Side-chain changes in a minibinder against omega-amidase YafV

The target, bacterial omega-amidase YafV: MHYKRSLVRLTAFCWFEPGGTVHFYDKRHLFRMADEHLHYKAGNARVIVEWRGWRILPLVCYDLRFPVWSRNLNDYDLALYVANWPAPRSLHWQALLTARAIENQAYVAGCNRVGSDGNGCHYRGDSRVINPQGEIIATADAHQATRIDAELSMMALREYREKFPAWRDADEFRLW

The starting design, a 71-residue minibinder: MAEKIYQRLRLQEVEDDELDEEGRPKKIKIHVIRLFEDPEDDEDDEDDPNALYFIQAFDENGDPVEVDIRR

Predicted complex (target, then binder):
């Protein structure tokens, strides 16, 4: 099965359910400094995947810089980021992932490449899983292409949200 | 043809059947995998029919490529 959506929209976040169902997320925020806006169309919708009682928000790279797009509307428990985030901005990768977990009271997992690409850009990974309190619960050493594993607890998440129900005070807003 | 580089996250139930009152898993496991054409990682995709995967693929220049899903 071939999915051509990624060739028109930058990305193709694809996930697979048993039985061959495929969902897509098209990157919302095109990186204009790399001319993405000249070659791709931005996505226009968040996708929430429900799986085993978990509500999952998939996002891509530059989306991480735009908190309004990921602002939790009491509709997700886990945000996923995949990225080719350059090494010179690794502080931003690390800090923003933590901030997104804290402000949205959700688990966050970030997967970032390592190595160098054909354009000479360098990547140090810094992939990680962060709990709703902003604690890193799994990470790999910089520049290591290795698997990281974490357990996520729905009970712990719910208990935290009940103890500290900051989400009830969130602003209402609209995106055009 | 240029080789594809995959970034993958895999969600799984924790081995067992600990469920809440609404039938939902109390815990899940997440694997965050950066695939560099490492054959050891490819075999995990086919072993758990109940897992959920998030995948993105790129060529050597960092440009997105089609994801080839074989079932």
């Amino acid at each position: 099965m071939h999915y051509k959506r990624s060739l028109v929209r930058l990305t193709a976040f694809c996930w697979f359910e048993p039985g061959g169902t495929v969902h897509f997320y098209d990157k919302r925020h095109l990186f204009r400094m790399a001319d993405e806006h000249l070659h791709y169309k931005a996505g226009n919708a968040r996708v929430i995947v429900e799986w085993r009682g978990w509500r999952i928000l998939p996002l891509v790279c530059y989306d991480l810089r735009f908190p309004v797009w990921s602002r939790n509307l009491n509709d997700y428990d886990l945000a996923l980021y995949v990225a080719n985030w350059p090494a010179p901005r690794s502080l931003h990768w690390q800090a923003l992932l933590t901030a997104r977990a804290i402000e949205n009271q959700a688990y966050v997992a970030g997967c970032n490449r390592v190595g160098s690409d054909g354009n000479g850009c360098h990547y140090r990974g810094d992939s990680r899983v962060i709990n709703p309190q902003g604690e890193i619960i799994a990470t790999a050493d910089a520049h290591q292409a290795t698997r990281i594993d974490a357990e996520l607890s729905m009970m712990a998440l719910r208990e935290y949200r009940e103890k500290f129900p900051a989400w009830r005070d969130a602003d209402e807003f609209r995106l055009w | 043809m240029a080789e594809k580089i995959y970034q993958r996250l895999r969600l799984q139930e924790v081995e067992d059947d600990e469920l809440d009152e609404e039938g939902r898993p109390k815990k899940i496991k997440i694997h965050v995998i950066r695939l560099f054409e490492d054959p050891e990682d490819d075999e995990d995709d086919e072993d758990d029919p109940n897992a959920l995967y998030f995948i993105q693929a790129f060529d050597e220049n960092g440009d997105p490529v089609e994801v080839d899903i074989r079932r």

The site consists mainly of target strands. The binder's second strand makes backbone hydrogen bonds with target Ile148, Ala150 and Leu152, and its third with target Cys14 and Phe16. Its side chains meet a largely nonpolar target surface that includes Phe13, Trp51, Leu80, Val82 and Cys111. All structures and binding outcomes here are computed, not measured in the laboratory. Throughout, changed residues belong to the binder and the partners they touch belong to the target.

The first variant changes isoleucine 5 to leucine, leucine 11 to arginine and proline 49 to glutamate. Leu11, on the first strand, rests against target Trp51, Ile56 and Leu78, while the other two only graze the target. Predicted binding deteriorates sharply, and no reliable pose emerges. A charge in that nonpolar patch is the likeliest cause.

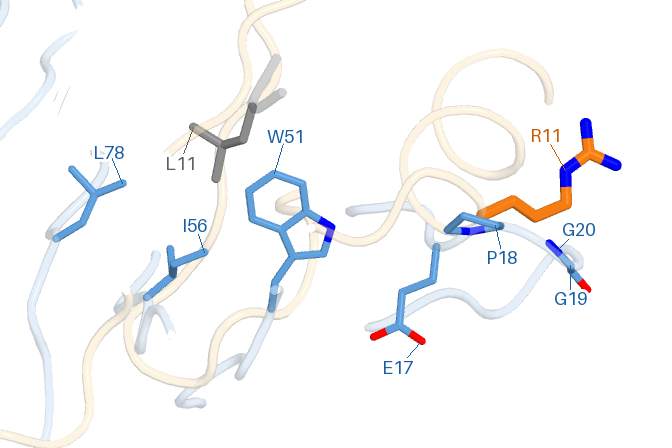
Leucine 11 to arginine, overlaid on the earlier pose near target Trp51, Ile56 and Leu78, with the old side chain gray, the new one orange and target residues blue. These views use one predicted model apiece and draw its polar contacts as dashes; some don't hold up in repeat predictions, and the text doesn't count them.

Again from the starting design, lysine 26 changes to proline, phenylalanine 36 to methionine and tyrosine 53 to glycine. Lys26 and Tyr53 make backbone hydrogen bonds with target Met154 and Phe16, and Phe36 touches Val114 and Ala145. The modelled grip is looser than before. Both bonds vanish and the binder shifts, plausibly because proline has no amide hydrogen to donate and glycine supports a strand poorly.

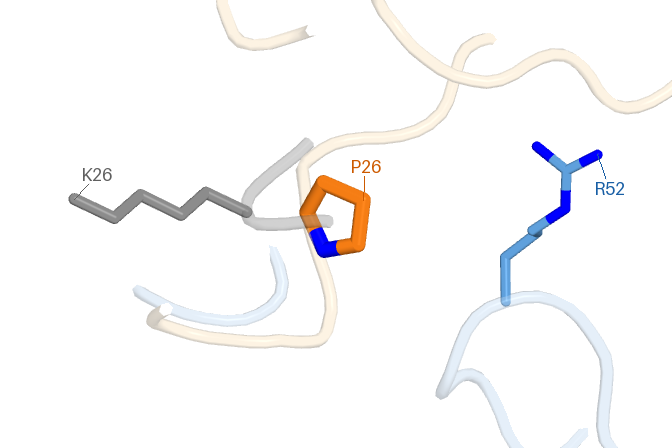
Lysine 26 to proline, with target Arg52.

On the second strand, lysine 27 changes to leucine, isoleucine 28 to glutamate, valine 32 to asparagine and isoleucine 33 to proline. The originals lie along target Ser153, Leu152, Ile148 and Arg147, respectively, with Ile28 also meeting Trp51 and Trp54. Computed binding moves steeply downward, leaving no dependable pose. Polar groups probably spoil the nonpolar contacts, and proline may break the strand pairing.

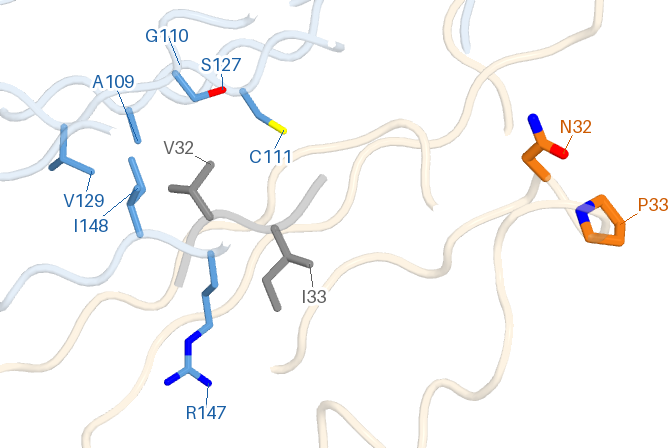
Valine 32 to asparagine and isoleucine 33 to proline, overlaid on the earlier pose near target Cys111, Arg147 and Ile148.

The next variant changes phenylalanine 36 to arginine, phenylalanine 54 to tryptophan and glutamate 66 to methionine. Phe54, on the third strand, sits against target Phe13, Leu80 and Val82, and Glu66 touches Lys4 and Leu7. Predicted affinity falls. Trp54 trades Phe13 and Leu80 for Ala12 and Val60, suggesting that the larger ring cannot sit the same way, and Arg36 finds no lasting partner.

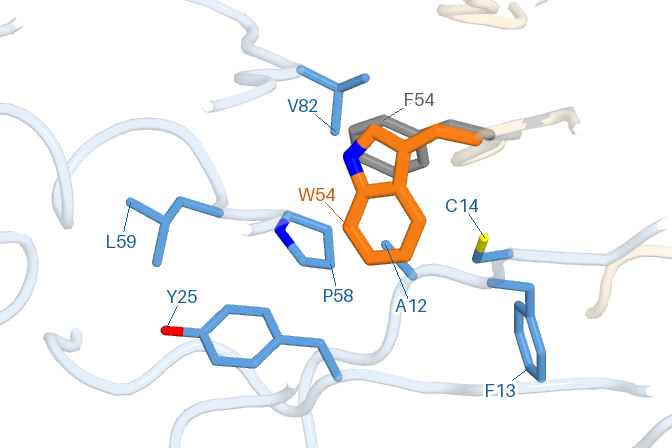
Phenylalanine 54 to tryptophan, with target Ala12, Phe13 and Val82.

Leucine 52 changes to phenylalanine, glutamate 66 to alanine and aspartate 68 to isoleucine. Leu52 leans on target Glu17 and Trp51, and Asp68 on His2. The modelled complex is far weaker, with no trustworthy pose. Crowding beside Trp51 is possible, but there are no contacts to confirm it.

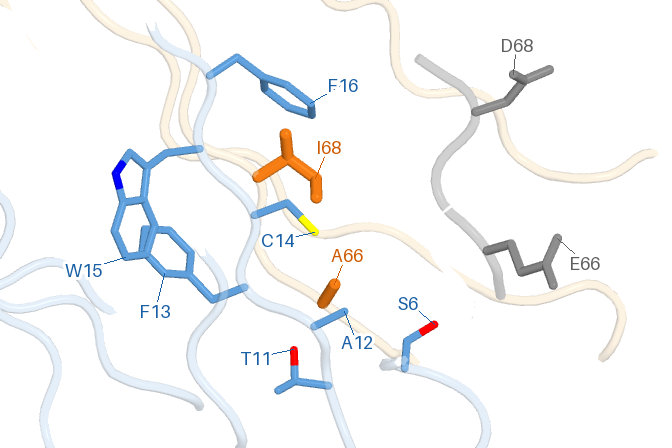
Glutamate 66 to alanine and aspartate 68 to isoleucine, overlaid on the earlier pose near target Ser6 and Thr11 through Phe16.

Another variant changes leucine 9 to methionine, arginine 24 to isoleucine, lysine 27 to methionine and glutamate 66 to lysine. The originals touch target Cys111, Gly53, Ser153 and Lys4, respectively. Predicted binding holds steady, and the starting design remains the running best. Met9 adds Leu80 and Ala109 while Lys66 loses contact, so gains and losses may cancel.

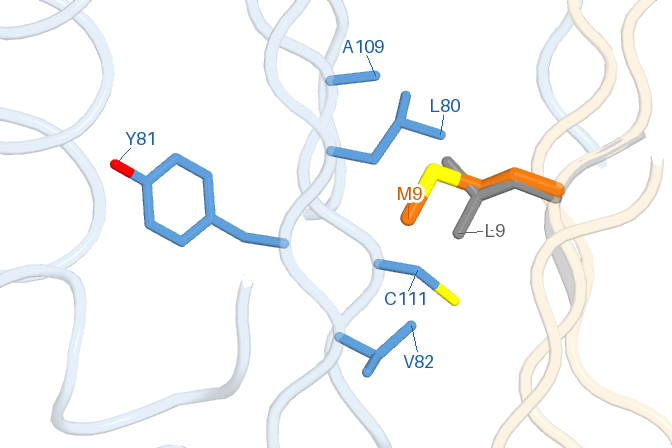
Leucine 9 to methionine, with target Leu80, Ala109 and Cys111.

Proline 25 and proline 64 each change to glutamate, and phenylalanine 54 to valine. In the loops, Pro25 touches target Arg52, and Pro64 touches Leu10 and Tyr40. The expected grip is looser, and the pose is uncertain. Valine may underfill the ring's space, and the loops may miss proline's stiffness.

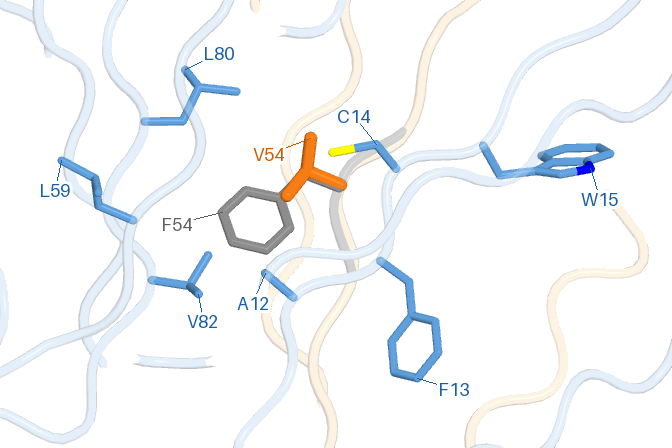
Phenylalanine 54 to valine, with target Phe13, Leu80 and Val82.

Next, leucine 9 changes to phenylalanine, isoleucine 30 to leucine and aspartate 68 to glutamate. Leu9 touches only target Cys111, while Ile30 meets Val129, Ala150 and Leu152. Computed binding moves upward, making this the running best. Phe9 spreads across target Phe13, Leu80, Tyr81, Ala109, Gly110 and Cys111, Leu30 keeps the backbone bond to Ala150, and Glu68 forms a salt bridge with Arg9. Fuller packing and the charge pair may both help.

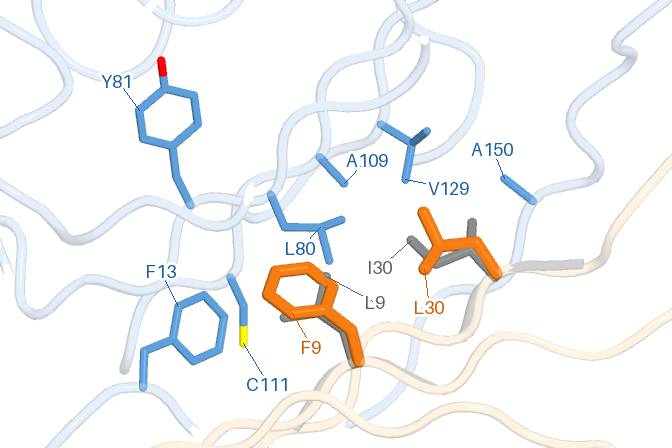
Isoleucine 30 to leucine and leucine 9 to phenylalanine, with target Phe13, Leu80, Cys111 and Val129.

On that background, phenylalanine 9 changes to isoleucine, asparagine 50 to aspartate, aspartate 59 to tyrosine and arginine 71 to serine. Asn50 hydrogen-bonds to target Arg52, Asp59 grazes Arg113 and Arg71 touches Val8. Predicted affinity hardly moves, and the changes are not kept. Ile9 retains only Leu80 and Cys111, while Asp50 pairs with Arg52. Either the ring is dispensable or other contacts compensate.

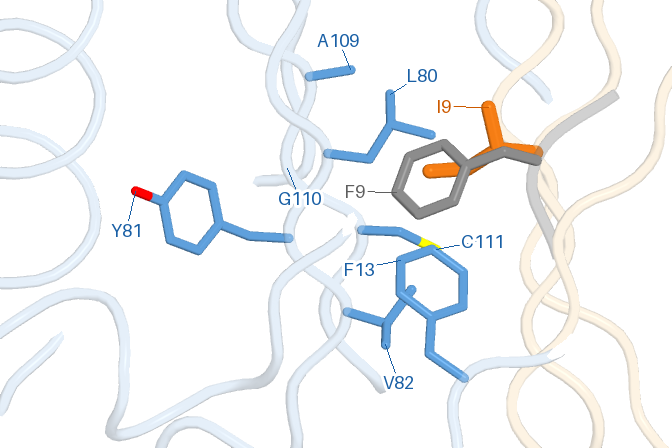
Phenylalanine 9 to isoleucine, with target Phe13, Leu80 and Cys111.

Leucine 30 changes to methionine, asparagine 61 to aspartate and glutamate 66 to isoleucine. In the running best, Leu30 contacts target Val129 and Leu152, Asn61 skims the Gly118 loop, and Glu66 pairs with Arg9. The modelled complex is weaker. Met30 reaches Leu78, Leu80 and Ala109 but leaves Val129, and Asp61 bonds to Gly118. The salt bridge lost at position 66 may outweigh these additions.

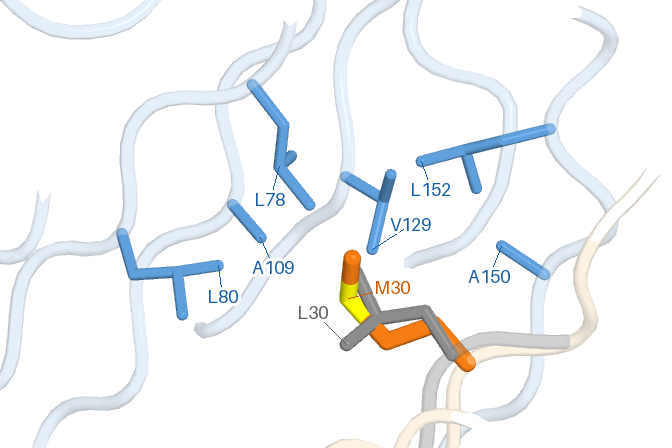
Leucine 30 to methionine, with target Leu78, Leu80, Val129 and Leu152.

The following variant changes arginine 24 to glutamate, alanine 51 to tyrosine, phenylalanine 54 to tyrosine and phenylalanine 58 to glutamine. Phe54 now nestles among target Phe13, Trp15, Val49, Ile56, Pro58 and Leu80. Arg24 lies near Arg158, Ala51 makes glancing contacts, and Phe58 touches Asn84. Predicted binding deteriorates greatly. Tyr54 turns toward Ala12, Val60 and Val82, and binder Ile55 loses its backbone bond to Cys14. The nonpolar pocket probably resists burying a hydroxyl.

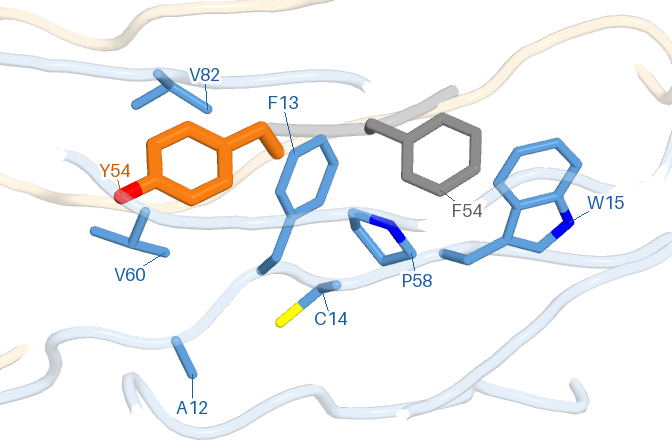
Phenylalanine 54 to tyrosine, with target Ala12, Phe13, Val60 and Val82.

Isoleucine 33 changes to methionine, glutamate 60 to leucine and valine 65 to isoleucine. Ile33 touches target Arg147, Glu60 bonds to Gly118 through its backbone, and Val65 brushes Leu10. The computed grip is about as tight as before, so the running best stands. All three contacts persist, probably because they depend little on the side chain.

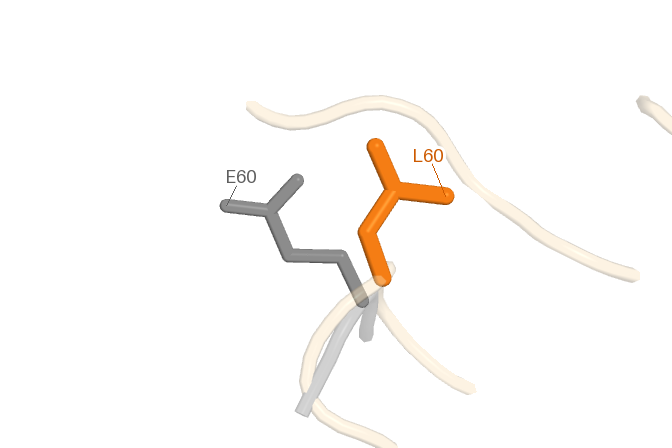
Glutamate 60 to leucine, with no target residue near enough to draw.

Lysine 27 changes to arginine, arginine 34 to glutamate and asparagine 50 to aspartate. Lys27 touches target Ser153, Arg34 lies against Arg113 and Val114, and Asn50 bonds to Arg52. Predicted binding rises, and this becomes the running best. Arg27 forms a salt bridge with Glu151, Glu34 hydrogen-bonds to Ser127 and Thr146, and Asp50 makes only faint contact. The new polar bonds and the removal of a positive charge beside Arg113 are plausible reasons.

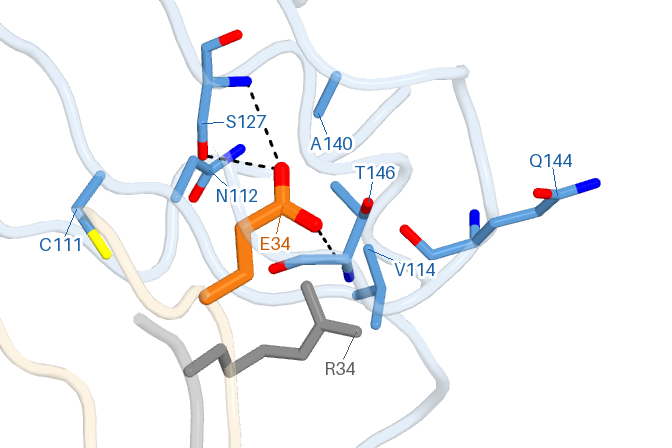
Arginine 34 to glutamate, with target Val114, Ser127 and Thr146.

From there, glutamine 7 changes to leucine, isoleucine 33 to arginine, isoleucine 55 to valine and glutamine 56 to methionine. Both glutamines touch target Val82, Gln7 also bonds to Ala83, and the isoleucines meet Arg147 and Phe16. Expected affinity moves upward, and all four changes carry forward. Leu7 contacts Val82, Cys111 and Arg113, while Met56 covers Ala12, Phe13, Val60 and Val82. Arg33 pairs with Asp149 despite nearby Arg147, and Val55 preserves the earlier contacts. Nonpolar side chains probably suit the surface around Val82 better than amides do, though the salt bridge may also contribute.

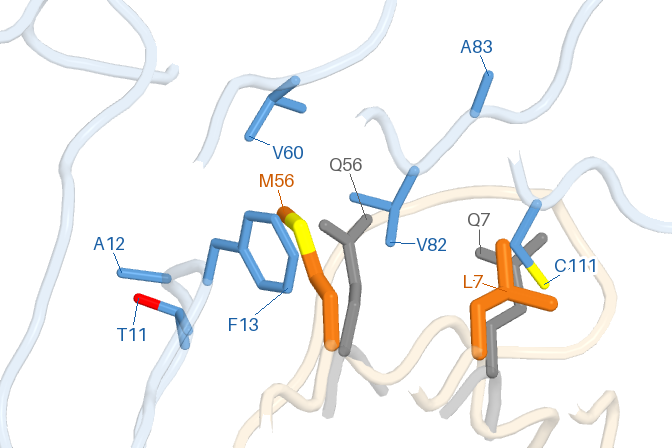
Glutamine 7 to leucine and glutamine 56 to methionine, with target Phe13, Val60, Val82 and Cys111.

Leucine 11 changes to threonine, arginine 27 to isoleucine, histidine 31 to asparagine and aspartate 48 to glycine. Leu11 occupies the target's Trp51 patch, Arg27 pairs with Glu151, His31 touches Asp149 and Asp48 grazes Pro18. The modelled complex is much weaker. The binder shifts, leaving Thr11 against Arg113 and the other three without stable partners. Losing both a nonpolar anchor and a salt bridge may explain the move.

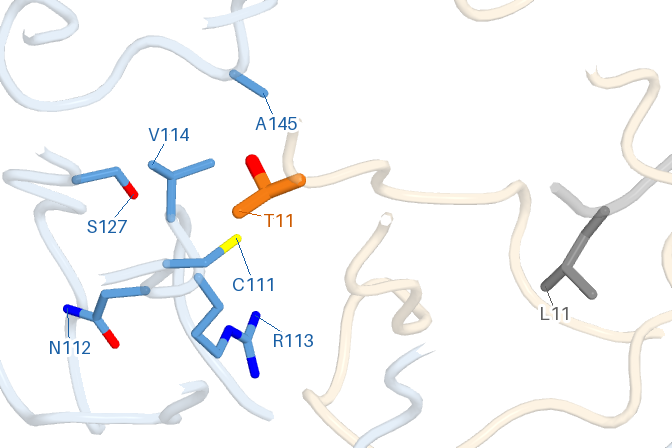
Leucine 11 to threonine, with the old binder overlaid on the new pose near target Cys111, Arg113 and Val114.

Arginine 33 and aspartate 42 each change to tryptophan, tyrosine 53 to leucine and methionine 56 to phenylalanine. Arg33 and Asp42 form salt bridges with target Asp149 and Arg147, Tyr53 bonds to Phe16, and Met56 covers the Val82 patch. Predicted binding deteriorates versus the running best. The pose shifts: Trp33 settles around Leu80 and Cys111, Trp42 meets Asp149, Leu53 bonds to Trp15, and Phe56 keeps only Val82. The bulky rings may favor another alignment at the cost of both salt bridges.

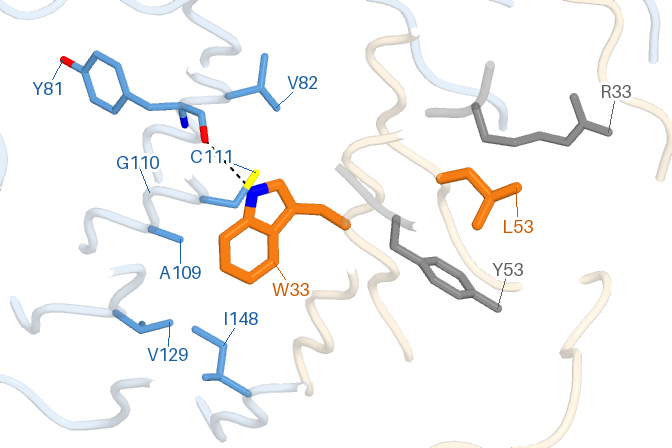
Arginine 33 to tryptophan and tyrosine 53 to leucine, with the old binder overlaid on the new pose near target Ala109, Cys111 and Val129.

The best design overall carries Leu7, Phe9, Arg27, Leu30, Arg33, Glu34, Asp50, Val55, Met56 and Glu68. Its interface is confidently modelled, and it is predicted to bind far better than the starting design.

Its sequence: MAEKIYLRFRLQEVEDDELDEEGRPKRIKLHVRELFEDPEDDEDDEDDPDALYFVMAFDENGDPVEVEIRR

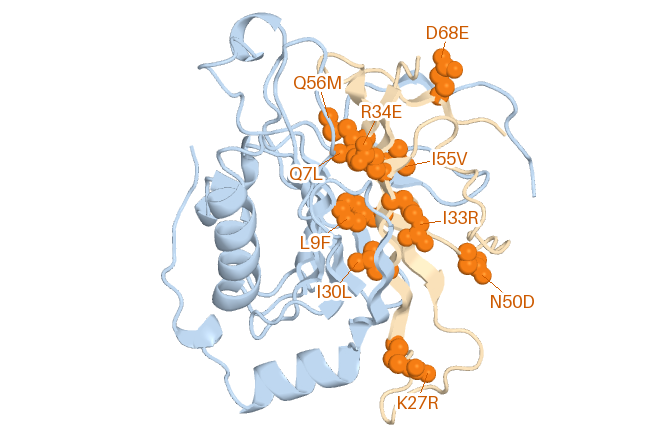
The final complex, with the target pale blue, the binder pale orange and side chains that differ from the start as orange spheres.

The predictions favor a binder that pairs its backbone with two target strands, through positions 28, 30, 32 and 34 and through 53 and 55, and covers the adjoining surface with nonpolar side chains. Since the changes come in groups, each preference is an inference. Binder Leu11 and Ile28 suit the patch around target Trp51, Leu7 and Met56 suit that around Val82, and Leu30 fits beside Val129. Position 9 accepts phenylalanine or isoleucine, whereas position 54 appears to prefer phenylalanine to anything larger, smaller or more polar that is tried.

Around this core, the predictions favor complementary polar groups: binder Arg27 and Arg33 facing target Glu151 and Asp149, Glu34 beside target Arg113, and acidic side chains near target Arg52 and Arg147. They disfavor charged or polar residues at the nonpolar anchors, proline or glycine where backbones pair, and bulky rings in place of salt bridges.